User: I have a nanobody designed against a bacterial PAS domain S-box protein. How does it sit?

Target: MSADEIKSSENGKENTMEREELFSATFEQAAVGIAHMAPDGQWLRVNRKLCDIVGYSRDELIKLTFQDITFPADLETDLEYVRQMLADEIKTYSMEKRYIRKDKSIVWINLTVSLVRKHSGEPEYFISVVEDIMGHKQAEAALRETQRQLTLLIANLPGVVYRCRWKLGTHP

Starting nanobody: EVQLVESGGGLVQTGDSLRLSCAASGSILGANNVAWFRQAPGKQRELVARVFSGGSTVYADFAKVRFTISRDTAKQTVYLQMSSLRPEDTAVYYCAVIVNWRQYWGQGTQVTVSS

Predicted complex (target, then binder):
């Protein structure tokens, strides 16, 4: 075995270890929740952000399943997507749904899921990406309430139509 | 279609042991994710123990030492062995199973521990 072959083998091993360390840091420190989940629902890995979103420690969360933390009314849609993925009808899905935090408060999240298969074609694990969208939901609700209030204000005006620009809100 | 039946509950004294059983229609308890939950009066339902399809088990902190979950594949039955029972263990105990990603619940069995 030449010295070049020995050095190439050593460099390959070091590059593999560097990739594993980068993956671990990226996984753990990502700004979104990330999980790996076995086909039977077991959480194989969860990152820090997912734990923060749902308010469970890592040790607590791995004892649960996504069925335990999914708001009941949202579970059926998620399960139908999972069935389609397992049947190889779709490769990925996204949906908004609600998680129930440890303190029982509700959090809106955007869930994106893909399925990793072995070379044999058998399912190996799901990858779940979880984004907290409470800020977005709250902004939407505030806008909708403002629009409703404007509609009610307009409906209660005397029967006069104003032809004025963006100064309509200053008219009593 | 999936029916779960818990049994083995009852009234016992502090320090006693009980074994709860969960049986199901069909052959679903031998290989699926099965859990015991409990709900005390005025409290939220909480996980007690779980056995995953691969055979690994997890326990709530209060159950780690005193409770054991086990599966009998031949009988298609899952058990919860509870020992050194305390009044705070008083609750309705529920069996739950995940089949095709859906979670099904039994009706529960009452465990009452007197002082």
């Amino acid at each position: 075995m030449s010295a070049d072959e020995i050095k190439s083998s050593e460099n390959g091993k070091e590059n593999t270890m560097e990739r594993e360390e980068l993956f671990s840091a990226t996984f753990e420190q990502a700004a979104v929740g990330i999980a790996h989940m076995a086909p039977d629902g077991q959480w194989l890995r969860v990152n820090r952000k997912l734990c923060d979103i749902v308010g469970y420690s890592r040790d607590e969360l791995i004892k649960l399943t996504f069925q335990d933390i999914t708001f009941p009314a949202d579970l059926e849609t998620d399960l139908e997507y999972v069935r389609q993925m397992l049947a190889d009808e779709i490769k990925t899905y996204s949906m908004e749904k609600r998680y129930i935090r440890k303190d029982k408060s509700i959090v809106w999240i955007n869930l994106t899921v893909s399925l990793v298969r072995k070379h044999s074609g058998e399912p190996e694990y799901f990858i779940s990406v979880v984004e907290d969208i409470m800020g977005h939901k709250q902004a939407e609700a505030a806008l909708r309430e403002t629009q409703r209030q404007l509609t009610l204000l307009i409906a209660n005006l005397p029967g006069v139509v104003y032809r004025c620009r963006w100064k309509l809100g200053t008219h009593p | 279609e999936v029916q779960l039946v818990e049994s083995g509950g009852g009234l016992v004294q502090t320090g006693d042991s009980l074994r709860l059983s969960c049986a199901a229609s069909g052959s679903i308890l031998g290989a699926n994710n099965v859990a015991w939950f409990r709900q005390a009066p005025g409290k939220q339902r909480e996980l007690v123990a779980r056995v995953f399809s691969g055979g690994s088990t997890v326990y709530a902190d209060f159950a780690k030492v005193r409770f054991t979950i086990s599966r009998d594949t031949a009988k298609q039955t899952v058990y919860l062995q509870m020992s050194s029972l305390r009044p705070e263990d008083t609750a309705v105990y529920y069996c739950a199973v995940i089949v095709n990603w859906r979670q099904y619940w039994g009706q529960g069995t009452q465990v009452t521990v007197s002082s």

Expert: All structures and binding outcomes here are computed, not measured. Numbering runs sequentially along each chain, without an antibody scheme.

The nanobody's CDR2 lies along target Asp40, Gln42 and Lys63, and reaches Asp68. CDR3 meets a largely hydrophobic patch around target Phe66, plus nearby acidic residues. Framework Leu47 and Asp61 also contact target Lys63. Each trial edits the parent, the best design so far.

User: Binder Arg50 forms a salt bridge with target Asp68, hydrogen-bonds to Lys63's backbone and rests on Thr65. Binder Ile98 touches target Thr65 and Gln67. Does R50Q + I98S gain or lose predicted affinity?

Expert: It loses a great deal, and no reliable pose emerges. Losing either the charge or the hydrophobic bulk could be responsible.

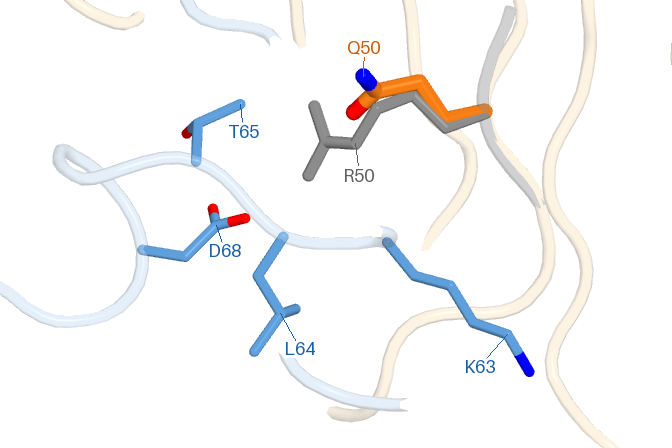
R50Q on the parent's pose near target Lys63, Thr65 and Asp68, with the old side chain gray, the new orange and target residues blue. The close-ups each come from a single predicted structure, whose polar contacts are dashed; the text goes by what most predictions agree on, which may be fewer bonds.

User: Binder Gly54 grazes target Asp40, while Arg102 pairs with target Glu76 and touches Leu79. Does G54D + R102Y leave predicted binding better or worse?

Expert: Worse. Asp54 skims target Gln42, and Tyr102 keeps Leu79 but not the salt bridge, a plausible cost. Binder Ile98 also loses target Gln67, and Gln103 its hydrogen bond to Asp68.

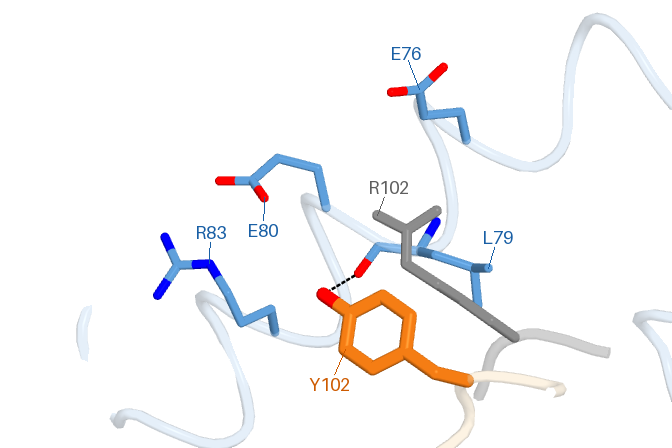
R102Y near target Glu76 and Leu79.

User: Binder Phe52 lies against target Gln42, and Tyr59's backbone hydrogen-bonds to target Lys63. Is F52N + Y59Q predicted to bind better?

Expert: No, far worse, with no dependable placement. Two aromatic rings go at once, so neither loss can be singled out.

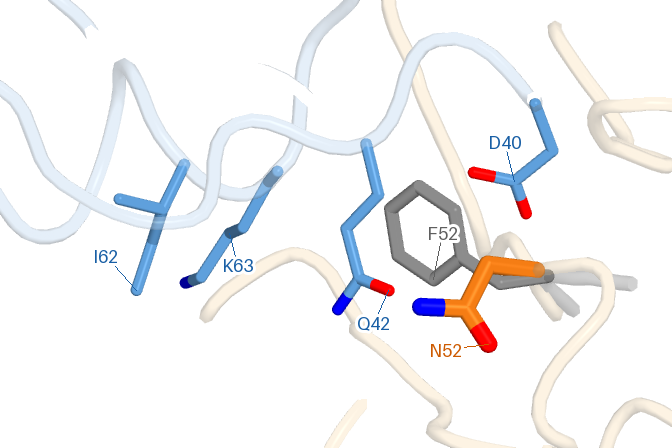
F52N on the parent's pose near target Asp40 and Gln42.

User: Is predicted binding gained or reduced with R50M alone, at the arginine bridging to target Asp68?

Expert: Sharply reduced, and the pose becomes uncertain. Methionine is long but, like glutamine, uncharged, suggesting that this site needs arginine's charge and hydrogen bonding.

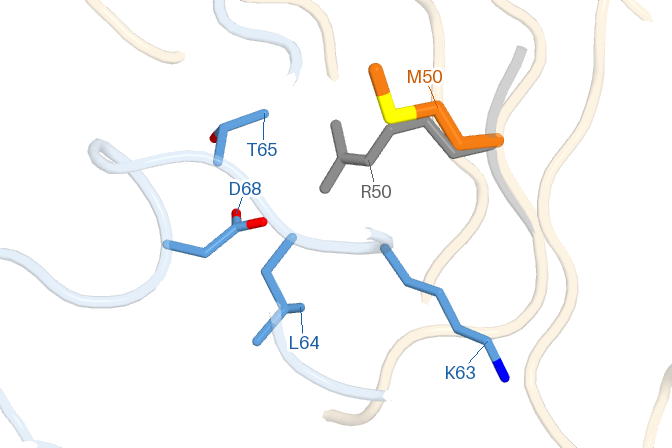
R50M on the parent's pose near target Lys63, Thr65 and Asp68.

User: Binder Val58 and Tyr59 both contact target Lys63. How does V58F + Y59D affect computed affinity?

Expert: It falls steeply, leaving no convincing pose. Phenylalanine may crowd the lysine, or losing tyrosine may unsettle that stretch of the binder.

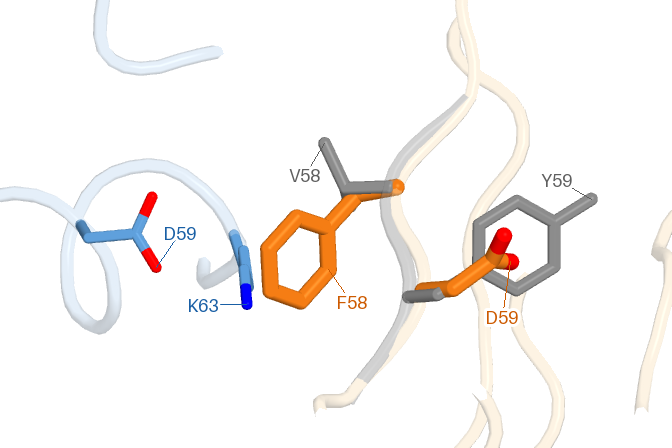
V58F + Y59D on the parent's pose near target Asp59 and Lys63.

User: Binder Ile98 rests on target Thr65 and Gln67, and Gln103 hydrogen-bonds to target Asp68. Does I98N + Q103Y gain or lose predicted affinity?

Expert: It loses affinity. Tyr103 sits against target Asp68 and hydrogen-bonds to it and Thr65, but Asn98 only brushes Asp40 and Gln67. The lost isoleucine packing may outweigh the added bond.

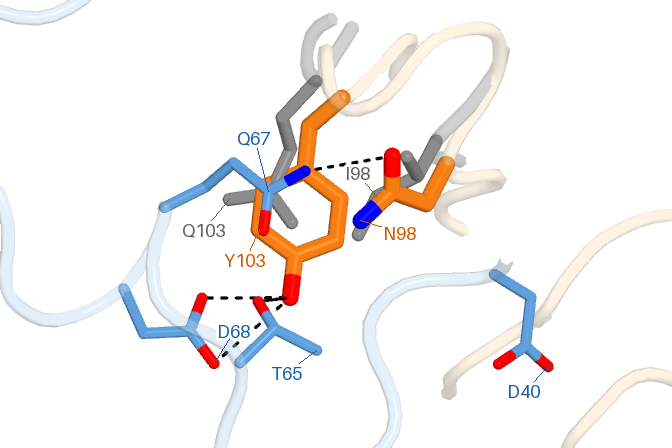
I98N + Q103Y near target Thr65, Gln67 and Asp68.

User: Binder Ser53 hydrogen-bonds to target Asp40, and Val58 touches target Lys63. Is predicted binding better or worse with S53D + V58F?

Expert: Much worse, without a trustworthy pose. Asp53 could repel target Asp40, but V58F appears in both this and an earlier large loss, so the cause stays open.

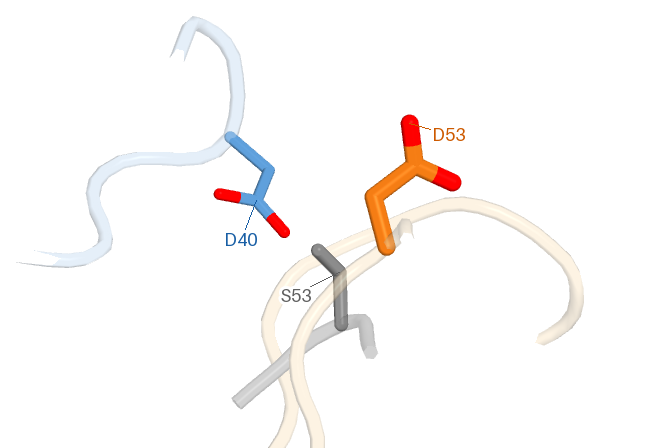
S53D near target Asp40.

User: Binder Trp101 contacts target Met37, Pro39, Gly41, Phe66, Leu79, Val82, Leu86 and Phe126, and hydrogen-bonds to Pro39 and Gln67. Is W101G predicted to bind better?

Expert: No, worse, and its placement is unclear. Glycine presumably leaves the hydrophobic patch uncovered and loosens the loop.

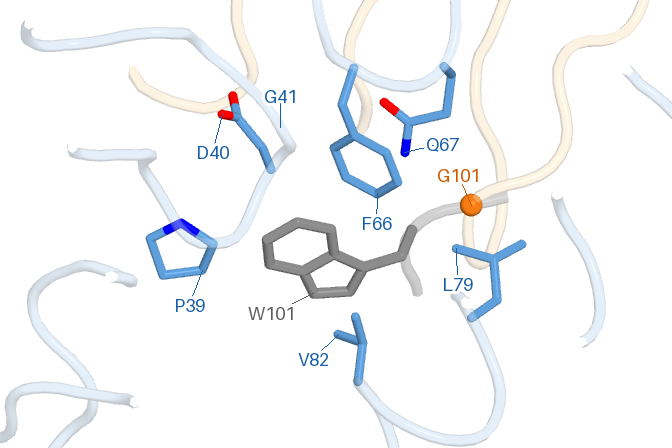
W101G near target Pro39, Phe66, Leu79 and Val82.

User: Binder Asn33, in CDR1, grazes target Asp40 and Thr65, while Phe52 meets target Gln42. Is predicted binding gained or reduced with N33W + F52M?

Expert: Greatly reduced, with no settled pose. Tryptophan may be too large there, or methionine a poor substitute for a flat ring.

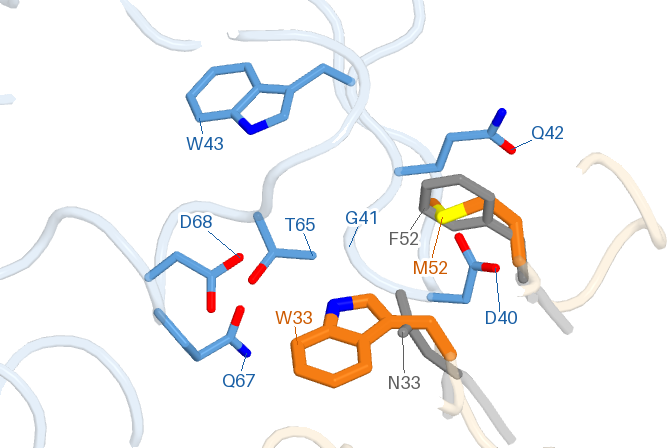
N33W + F52M on the parent's pose near target Asp40, Gln42 and Thr65.

User: Binder Arg102 contacts target Glu76 and Leu79. What does R102N do to computed affinity?

Expert: Affinity decreases. Asn102 loses the salt bridge and scarcely reaches Leu79. Together with the tyrosine variant, this suggests a preference for a long, positive side chain.

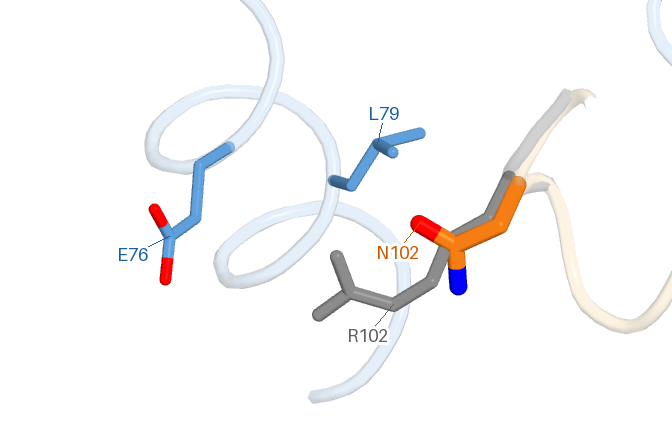
R102N near target Glu76 and Leu79.

User: Binder Ser56, in CDR2, only skims target Gln42. Does S56R gain or lose predicted affinity?

Expert: It gains affinity and becomes the parent. Arg56 lies against Gln42, probably helped by its reach. Binder Asn32 now meets target Asp40, while Ser53 loses its contacts there, so those hydrogen bonds appear dispensable.

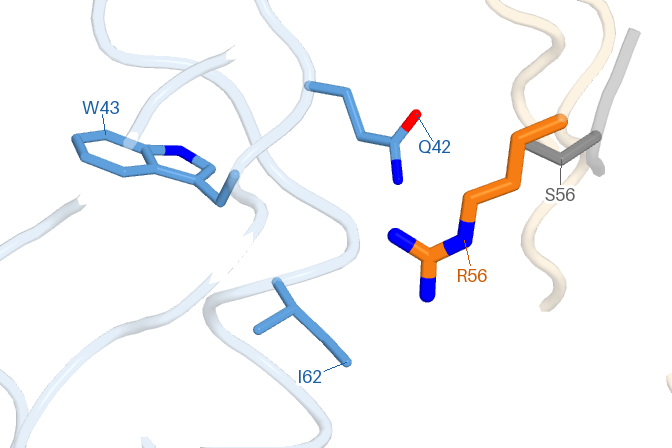
S56R near target Gln42, Trp43 and Ile62.

User: Binder Val58 touches target Lys63, and Trp101 covers the patch around target Phe66. Does V58R + W101F leave predicted binding better or worse?

Expert: Worse. Arg58 still touches Lys63, placing like charges together. Phe101 keeps most of the patch and adds target Leu79, but loses Met37 and Gly41. Target Asp40 switches back from binder Asn32 to Ser53. Either edit could explain the decline.

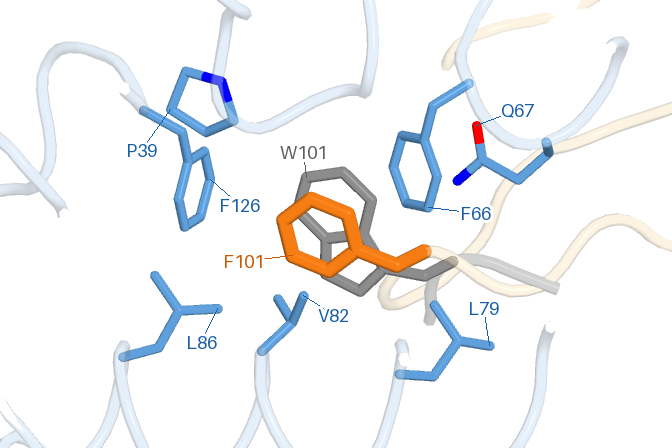
W101F near target Pro39, Phe66, Val82 and Leu86.

User: Binder Phe52 now spans target Asp40, Gly41 and Gln42. Is F52S predicted to bind better?

Expert: No, far worse, and no clear pose remains. This edit isolates the position, and with the asparagine and methionine variants it suggests that the ring's broad face matters.

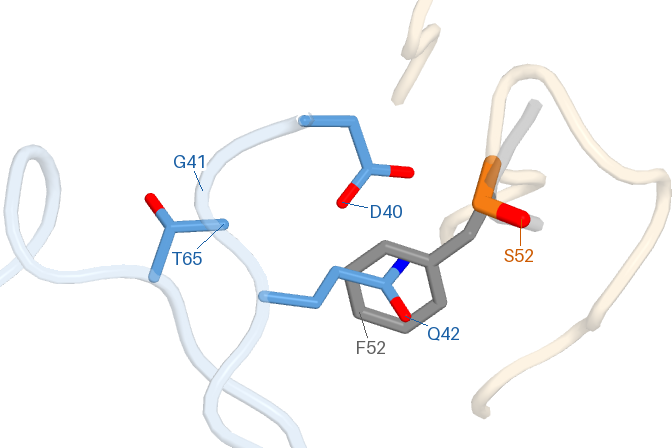
F52S near target Asp40, Gly41, Gln42 and Thr65.

User: Binder Asn32 sits against target Asp40. Is predicted binding gained or reduced with N32H?

Expert: Neither; it is about the same, and the parent stays. His32 keeps that contact, so either polar side chain seems to serve.

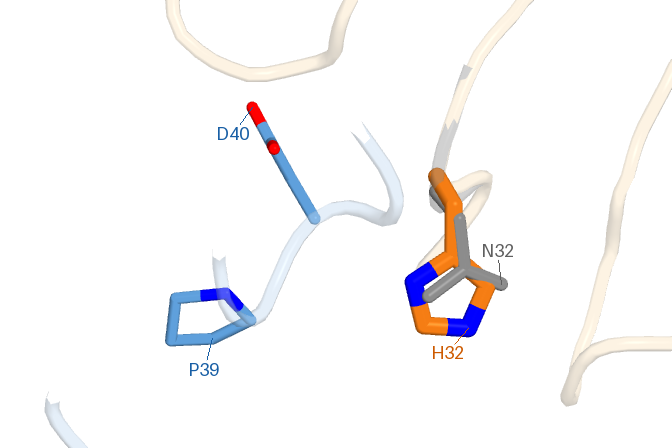
N32H near target Pro39 and Asp40.

User: Binder Leu29 in CDR1 and Thr57 in CDR2 have no persistent target contacts. How does L29S + T57E affect computed affinity?

Expert: Affinity increases, and both edits join the parent. Neither new residue holds a contact, though binder Phe52 now also reaches target Thr65. The effect may be indirect, and the contacts do not say which edit helps.

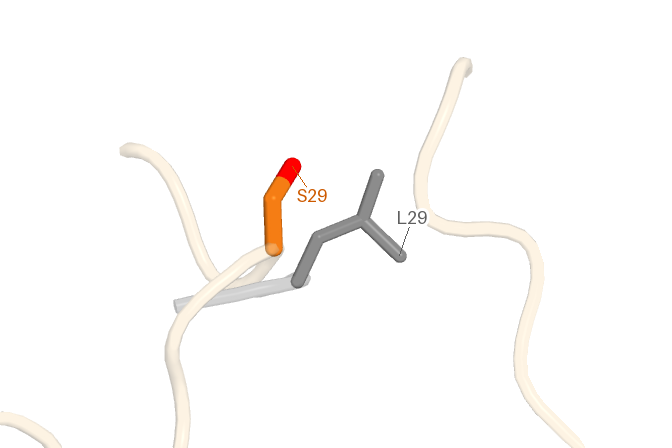
L29S, with no target residue close enough to draw.

User: Binder Asn33 brushes target Asp40 and Thr65, and Arg56 rests on target Gln42. Does N33S + R56N gain or lose predicted affinity?

Expert: It gains affinity, and both edits are kept. Ser33 has no lasting contact, while Asn56 stays against Gln42 and adds a hydrogen bond. Binder Gln103 regains its bond to target Asp68. Amide pairing with Gln42 may help, suggesting that position 56 needs no positive charge, but the edits are not separated.

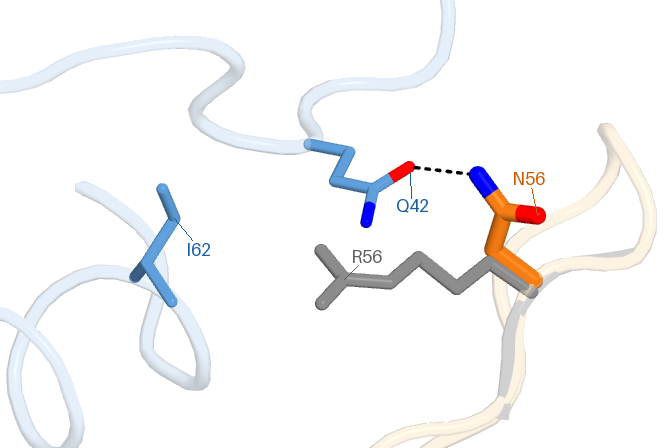
R56N near target Gln42 and Ile62.

User: Which design is best overall?

Expert: The one carrying L29S + N33S + S56N + T57E relative to the start. It is predicted to bind far better, with a confidently modelled interface.

Final nanobody: EVQLVESGGGLVQTGDSLRLSCAASGSISGANSVAWFRQAPGKQRELVARVFSGGNEVYADFAKVRFTISRDTAKQTVYLQMSSLRPEDTAVYYCAVIVNWRQYWGQGTQVTVSS

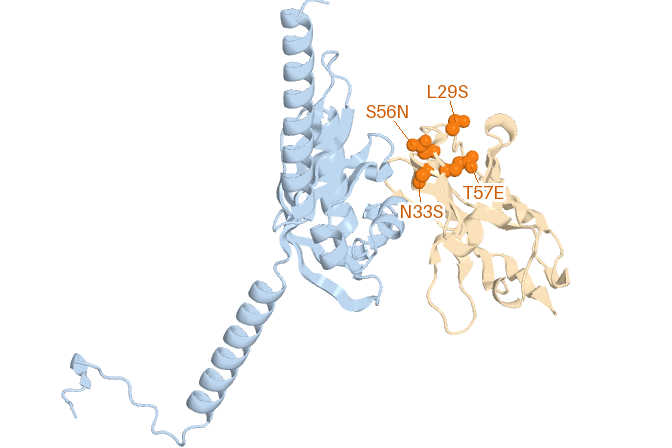
The final complex, with the target pale blue, the binder pale orange and side chains differing from the start as orange spheres.

User: What does this target want from a binder?

Expert: The predictions favor arginine at binder positions 50 and 102, facing target Asp68 and Glu76. They also favor Phe52 across the target's Asp40 to Gln42 stretch and Trp101 on the hydrophobic patch around Phe66. Single edits support all four.

At binder position 56, they favor a side chain that reaches target Gln42, such as asparagine or arginine. Keeping Ile98 against target Thr65 and Gln67, and Val58 and Tyr59 beside target Lys63, looks prudent, although that evidence comes only from paired edits.

The predictions argue against neutralizing Arg50 or Arg102 and against shrinking Phe52 or Trp101. More tentatively, they disfavor bulk at binder positions 33 and 58, and an acidic side chain facing target Asp40.